# Editing a minibinder against an ImmA/IrrE family metallo-endopeptidase

A surface that mixes opposite charges with hydrophobic patches poses an awkward problem: a binder must cover the oily parts without leaving buried charges unpaired. This site, on an ImmA/IrrE family metallo-endopeptidase from Candidatus Saccharibacteria, was such a surface. Its helices carried arginines, acidic residues and aliphatic side chains, while its loops offered histidines, cysteines and amides.

Target sequence: MSSLIKNLESKFPDMTFAEGPRAHWSPDTQTVYYDPKERHADWVLLHETSHAALNHHRYVRDIELLDIEREAWSYAVEQLAPQYSITIDPTFIETQLDTYRDWIHSKSTCPHCQSNGFERQKHNYCCPHCGSSWQTNIGIDVGIRRVISSR

Starting minibinder, 90 residues: NKLKEFFEKYIKKRKMSPGQQLFFFLEYLIRKIRKGEKIDEEEIKIFKELYKKLLKSLKEKGKLTEEEVKKFLKNIEKELENIDEYIENI

A model of the two together, with the target as the first chain:
């Protein structure tokens, strides 16, 4: 872990790396946070570094977050991991993407008919089958709360 | 069809619910549309199969009646006449 951090700092001299309780890229502080106690911490570090290298910071719809996460994994696998003799297991990547899929699936499940709904506007979902609309909360790490709109 | 083979293999190993399977495939279709690609006939067939599987599961759980399943299947057949518009209006 510490040798990988030094190598990444050398490759990306303008990036800031900091240890924290949860690995993530913070566009607000321009800091890659890593957790050396996390399972496959080196793979996750390369992933978060990839967000920074790609300058990820904003998305409009929740499904775009999946594209952002997929792009970061592709960059980590193709551009970073080979330089440090790291092989990231594709099954691990799909498992990580599944956390976002499950979160968005939960937000998009129609509270009326249980069919798959879609986000028409940021945090506003609708069901194309029964016409229901609902709002969701913002946080990915917080329980999902739906406020059903009249329709 | 390498994507379909990967999809089937992955679903079997992970035990996705019918709703999760449909969402996974919808995510793929949305990405395809956003790249400017068209949805082909095989992809429409897969969507119908996954949608039918979801509706059957919801009926078995008591969430939908047989009449509601028939109604939703009829509606989705109409929507899939222009699947690109259906996905874009999501």
């Amino acid at each position: 872990m510490s040798s990988l951090i030094k190598n990444l700092e050398s490759k990306f001299p303008d990036m800031t790396f900091a240890e924290g309780p949860r690995a993530h890229w913070s566009p607000d502080t321009q800091t890659v946070y890593y957790d050396p106690k996390e399972r496959h911490a080196d793979w996750v570090l390369l992933h978060e570094t990839s967000h920074a290298a790609l300058n990820h910071h904003r998305y409009v719809r929740d499904i775009e977050l999946l594209d952002i996460e997929r792009e970061a994994w592709s960059y980590a696998v193709e551009q970073l991991a080979p330089q440090y003799s790291i092989t990231i297991d594709p099954t691990f990547i799909e498992t990580q993407l599944d956390t976002y899929r499950d979160w968005i699936h939960s937000k998009s499940t129609c509270p009326h008919c249980q069919s798959n709904g879609f986000e028409r506007q940021k945090h506003n979902y609708c069901c194309p089958h029964c016409g229901s609309s609902w709002q969701t909360n913002i946080g990915i790490d917080v329980g999902i709360r739906r406020v059903i709109s009249s329709r | 069809n390498k994507l379909k083979e990967f999809f089937e293999k992955y679903i079997k190993k992970r035990k996705m619910s019918p709703g999760q399977q449909l969402f996974f495939f919808l995510e793929y279709l949305i990405r395809k549309i956003r790249k400017g690609e068209k949805i082909d006939e095989e992809e429409i067939k897969i969507f119908k199969e996954l949608y039918k599987k979801l509706l059957k599961s919801l009926k078995e759980k008591g969430k939908l009646t047989e009449e509601e399943v028939k109604k939703f299947l009829k509606n989705i057949e109409k929507e899939l006449e222009n699947i690109d518009e259906y996905i874009e209006n999501i």

Every structure and binding outcome here was computed, and none was measured. A script chose the edits and applied them to the working design, meaning the best binder so far.

1. R31D reversed the charge of the binder's Arg31, which lay on helix 2 against the target's equally positive Arg70. Taken on its own, the edit was predicted to disfavor binding and was dropped. The mutant had no reliable bound structure, so contacts could not explain why removing an apparent repulsion hurt. Arginine's long side chain may have supplied useful packing.

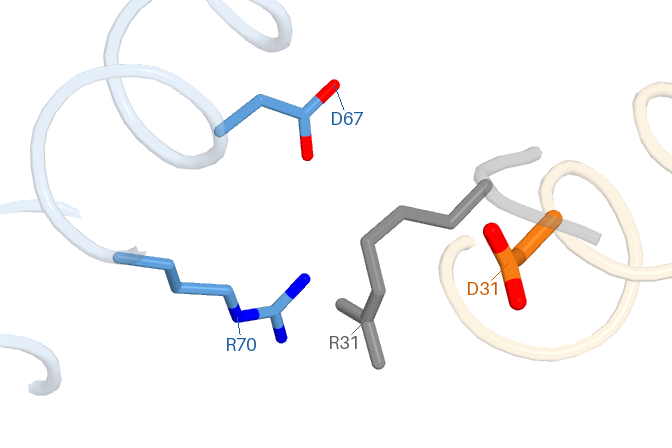
R31D near the target's Asp67 and Arg70, with the old side chain gray, the new one orange and target residues blue. Only one of the repeated predictions is pictured each time, with dashes for its possible hydrogen bonds; the description keeps to bonds found in a majority of the models.

2. G19S+N89Q changed the binder's Gly19, whose backbone hydrogen-bonded to the target's His105 from helix 2, and its Asn89, which made no lasting contact from helix 5. Set against the working design, the mutant had superior predicted binding and replaced it. Ser19 hydrogen-bonded to target His105 and, through the backbone, to target Asn116, while Gln89 only grazed the target's Phe118 and Arg120. The added hydrogen bonding plausibly helped, although neither edit was tested alone.

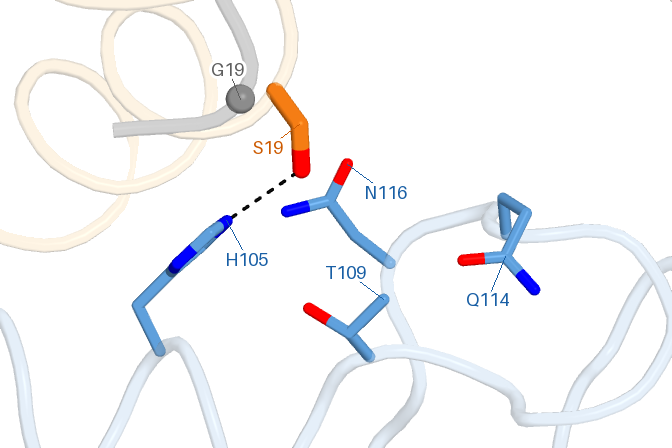
G19S with the target's His105, Thr109, Gln114 and Asn116.

3. F23Y+Y86F added a hydroxyl to the binder's Phe23, nestled among the target's Ile63, Arg101, Ile104 and His105, and removed one from its Tyr86, which rested on target Phe118. This binder was predicted to bind far more weakly and was discarded. No convincing complex emerged. Burying a hydroxyl at position 23 could have been costly, but either edit might have been responsible.

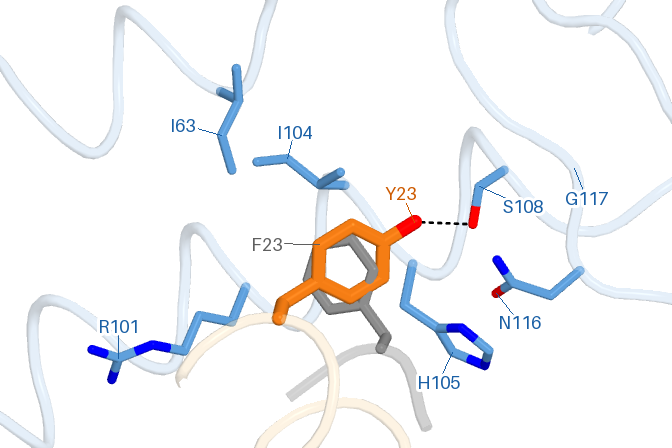
F23Y among the target's Ile63, Arg101, Ile104, His105, Ser108, Asn116 and Gly117.

4. L55F enlarged the binder's Leu55, a helix 3 residue without consistent target contact. By itself, the edit appeared to favor modelled binding greatly, and it was kept. Phe55 lay against the target's His129, suggesting that the ring bridged a gap leucine could not. Elsewhere, the binder's Tyr51 lost its hydrogen bond to that histidine, and its Tyr10 gained contact with target Glu94.

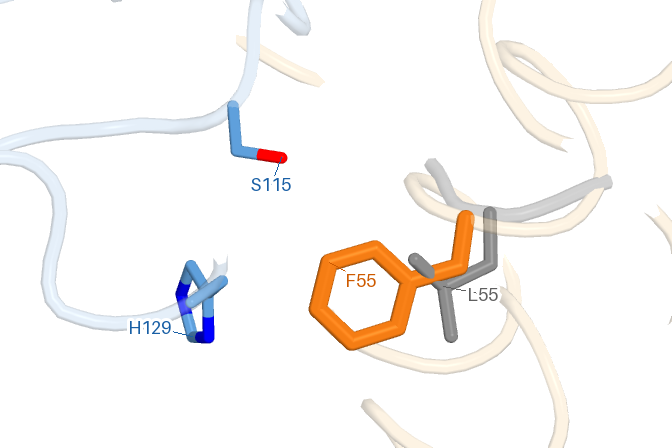
L55F beside the target's Ser115 and His129.

5. S19D put a carboxylate in place of the binder's Ser19, a hydrogen-bond partner of the target's His105 and Asn116. Compared with the working design, predicted binding was far inferior, so serine stayed. The mutant could not be placed with confidence. Aspartate may have been too large, or too costly to strip of water.

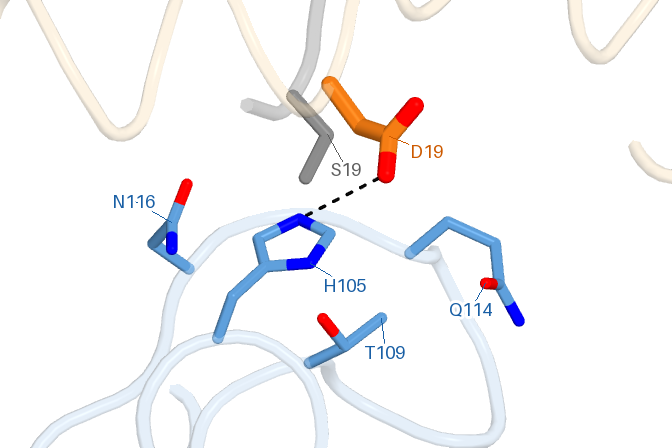
S19D with the target's His105, Thr109, Gln114 and Asn116.

6. E27D shortened the binder's Glu27 on helix 2, which touched the target's Leu66 and formed salt bridges with its Arg70 and Arg101. The mutant was expected to bind about as strongly as the working design and was not adopted. Asp27 kept both bridges but lost glutamate's packing, and other contacts shifted. Charge seemed to matter more than length.

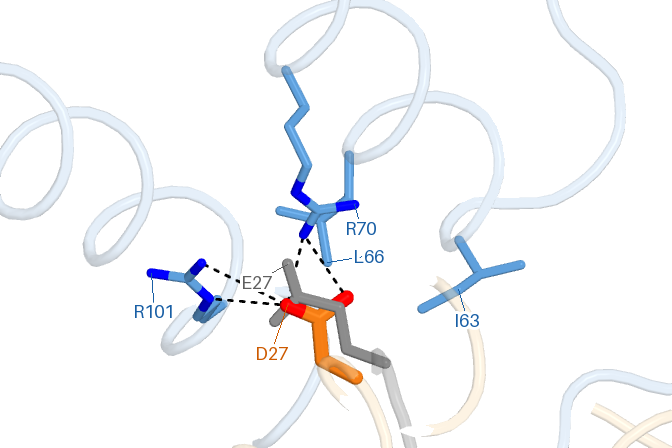
E27D with the target's Ile63, Leu66, Arg70 and Arg101.

7. I30T made the binder's Ile30, which leaned on the target's Ile63 from helix 2, smaller and more polar. In isolation, the edit appeared binding-neutral in the prediction, and isoleucine remained. Thr30 scarcely reached its partner, suggesting that this hydrophobic contact contributed little.

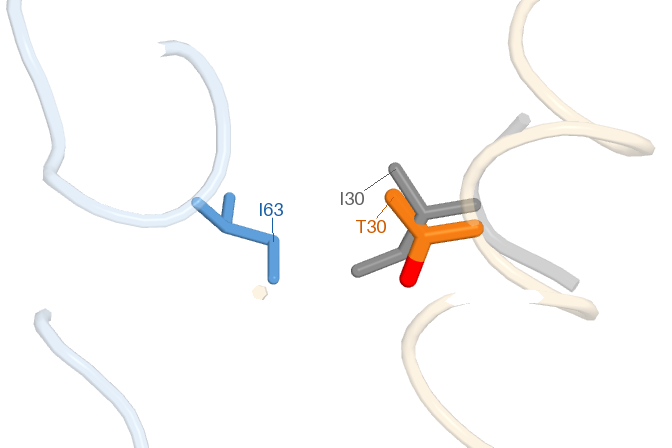
I30T beside the target's Ile63.

8. S19L replaced the binder's Ser19, hydrogen-bonded to the target's His105 and Asn116, with a branched hydrocarbon. Against the working design, computed binding was much poorer, and the edit was rejected. No dependable bound arrangement was found. Since glycine and serine were accommodated while aspartate and leucine were not, limited room was the simplest inference.

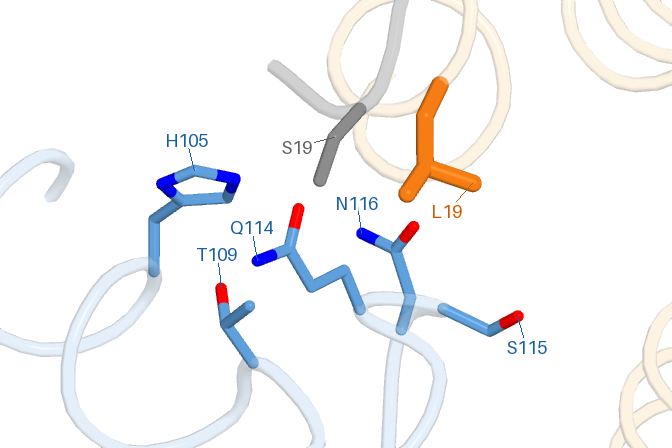
S19L laid onto the earlier design's pose, with the target's His105, Thr109, Gln114, Ser115 and Asn116.

9. Q20N+F55H shortened the binder's Gln20, which touched the target's His105, and swapped its Phe55, against target His129, for a more polar ring. This binder was predicted to bind much more weakly and was set aside. Its position on the target was uncertain. Packing against either target histidine might have suffered, but the two effects could not be separated.

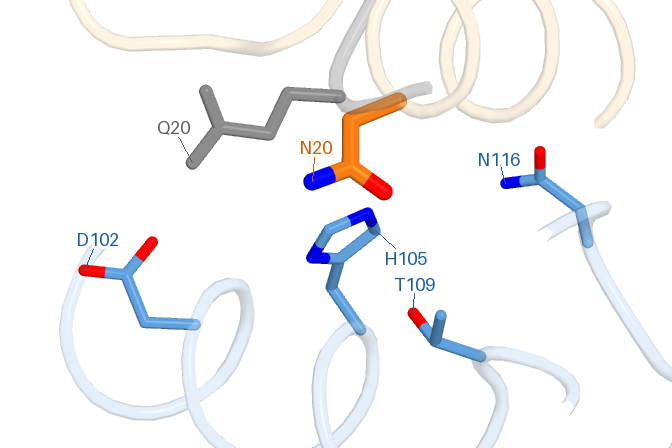
Q20N laid onto the earlier design's pose, with the target's Asp102, His105, Thr109 and Asn116.

10. F24Y added a hydroxyl to the binder's Phe24, which sat on helix 2 against the target's Arg101. Taken alone, it was predicted to favor binding and joined the working design. Tyr24 kept that contact, reached target Asp98 and hydrogen-bonded to target Asp102. These gains apparently outweighed the packing that binder residues Tyr10, Arg14 and Phe23 lost with the target's Glu94, Asp98 and Ile63, respectively.

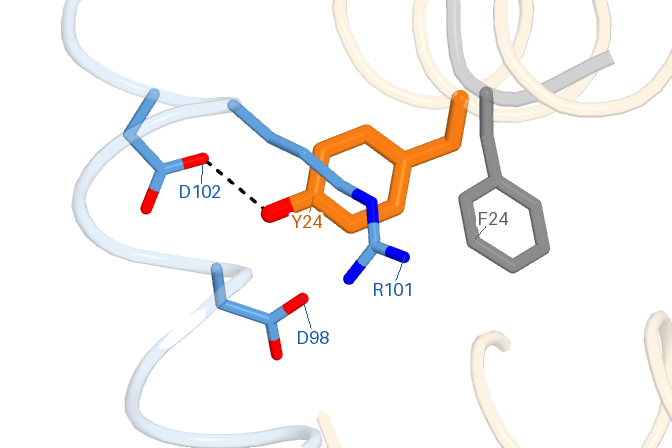
F24Y with the target's Asp98, Arg101 and Asp102.

11. K63I+F72Y altered the binder's loop residue Lys63, which touched the target's Gln114, and its Phe72 on helix 4, which met target His129 and Cys130. Predicted binding was indistinguishable from the working design's, and neither edit was kept. Ile63 added contact with target Cys113, while Tyr72 retained the same partners. Neither change seemed to add much.

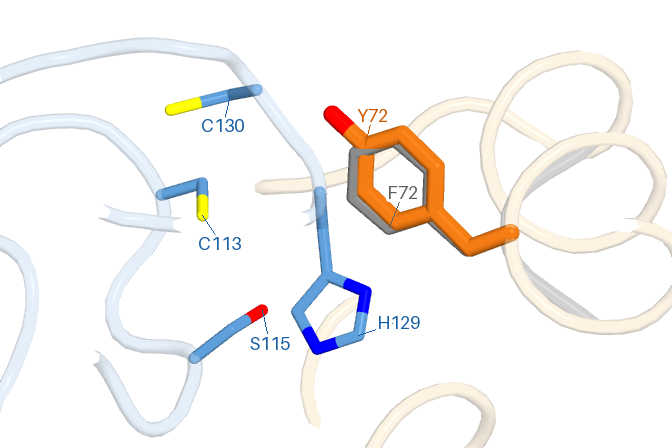
F72Y with the target's Cys113, Ser115, His129 and Cys130.

12. Y51H shrank the binder's Tyr51, which rested against the target's His129 from helix 3. The mutant was modelled as binding about equally well, so tyrosine stayed. His51 only brushed the target histidine, a loss perhaps tolerated because the binder's Phe55 and Phe72 also covered it.

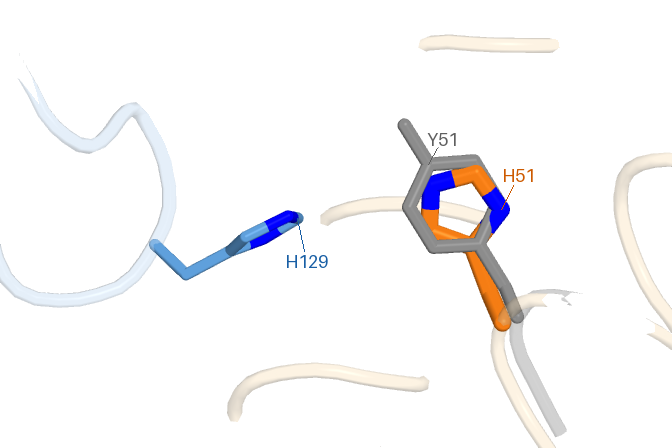
Y51H beside the target's His129.

13. F72Y+L80I changed two residues on binder helix 4: Phe72, against the target's His129 and Cys130, and Leu80, which had no regular partner. Together, the edits were predicted to be binding-neutral and were left out. Tyr72 kept its contacts and Ile80 gained none. Elsewhere, a backbone hydrogen bond to target Arg61 moved from binder Ile90 to Glu88, and binder Tyr51 lost its packing with target His129. Position 72 again seemed to accept either ring.

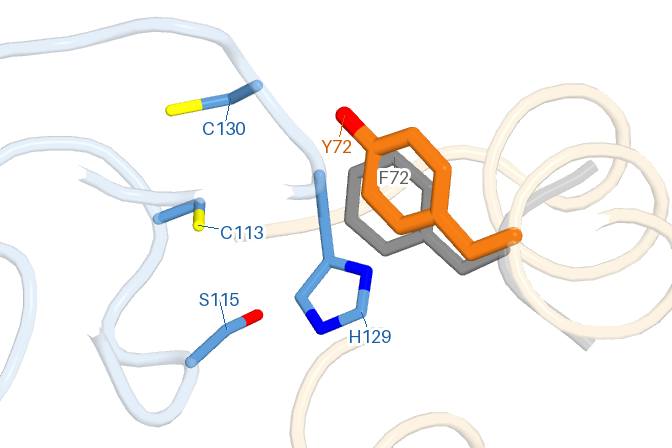
F72Y near the target's Cys113, Ser115, His129 and Cys130.

14. F7I replaced the binder's Phe7 on helix 1, which made no persistent target contact. Set beside the working design, the mutant showed similar computed binding and was not retained. Ile7 also stayed clear of the target, which probably explained the tie, although the binder's Arg14 lost its salt bridge to target Asp102.

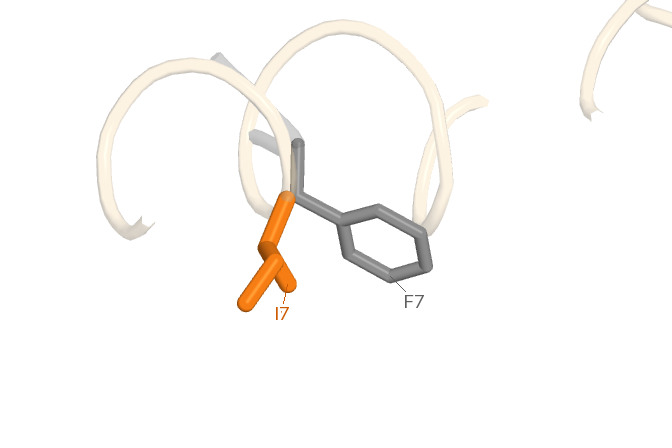
F7I, with no target residue close enough to draw.

15. K45E+K63I reversed the charge of the binder's Lys45, which had no stable contact from helix 3, and replaced its Lys63, next to target Gln114. This binder was expected to bind about as strongly as the working design, which stood unchanged. Glu45 found no partner, and Ile63 again touched the target's Cys113 and Gln114 without evident benefit.

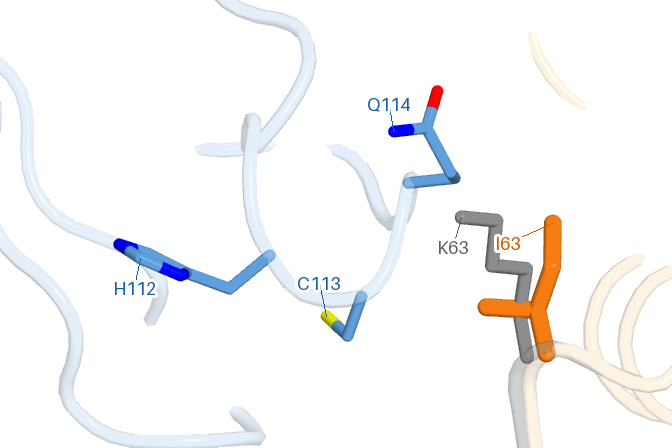
K63I with the target's His112, Cys113 and Gln114.

The best design overall was mutant 10, carrying G19S+F24Y+L55F+N89Q. It had a confidently modelled interface and was predicted to bind far better than the start.

Final sequence: NKLKEFFEKYIKKRKMSPSQQLFYFLEYLIRKIRKGEKIDEEEIKIFKELYKKLFKSLKEKGKLTEEEVKKFLKNIEKELENIDEYIEQI

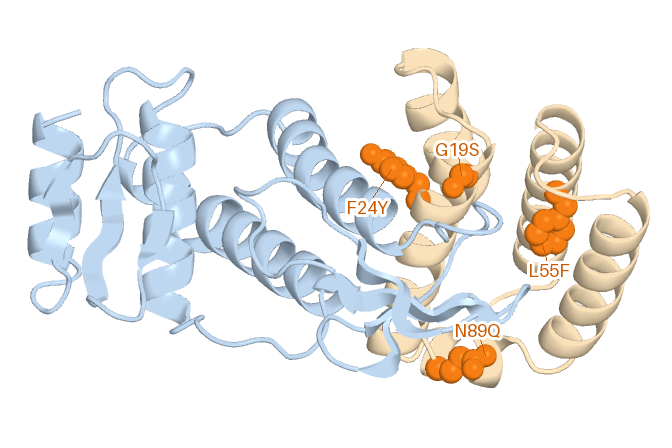
The final complex, with the target pale blue, the binder pale orange and side chains that differ from the start as orange spheres.

For this target, the predictions favored an interface built around binder helix 2. Position 19 suited a small residue, with serine hydrogen-bonding beside the target's His105 and Asn116. Phe23 covered target Arg101, Ile104 and His105, while Tyr24 offered a hydroxyl to target Asp102. Either acidic residue at position 27 paired with target Arg70 and Arg101. On helix 3, the predictions strongly favored phenylalanine at 55 against target His129. Binder positions 7, 30, 45, 51, 63, 72 and 80 tolerated the substitutions tried.

The predictions argued against aspartate or leucine at binder position 19 and aspartate at 31, despite the neighboring positive charge. They also disfavored F23Y+Y86F and Q20N+F55H, each judged only as a pair.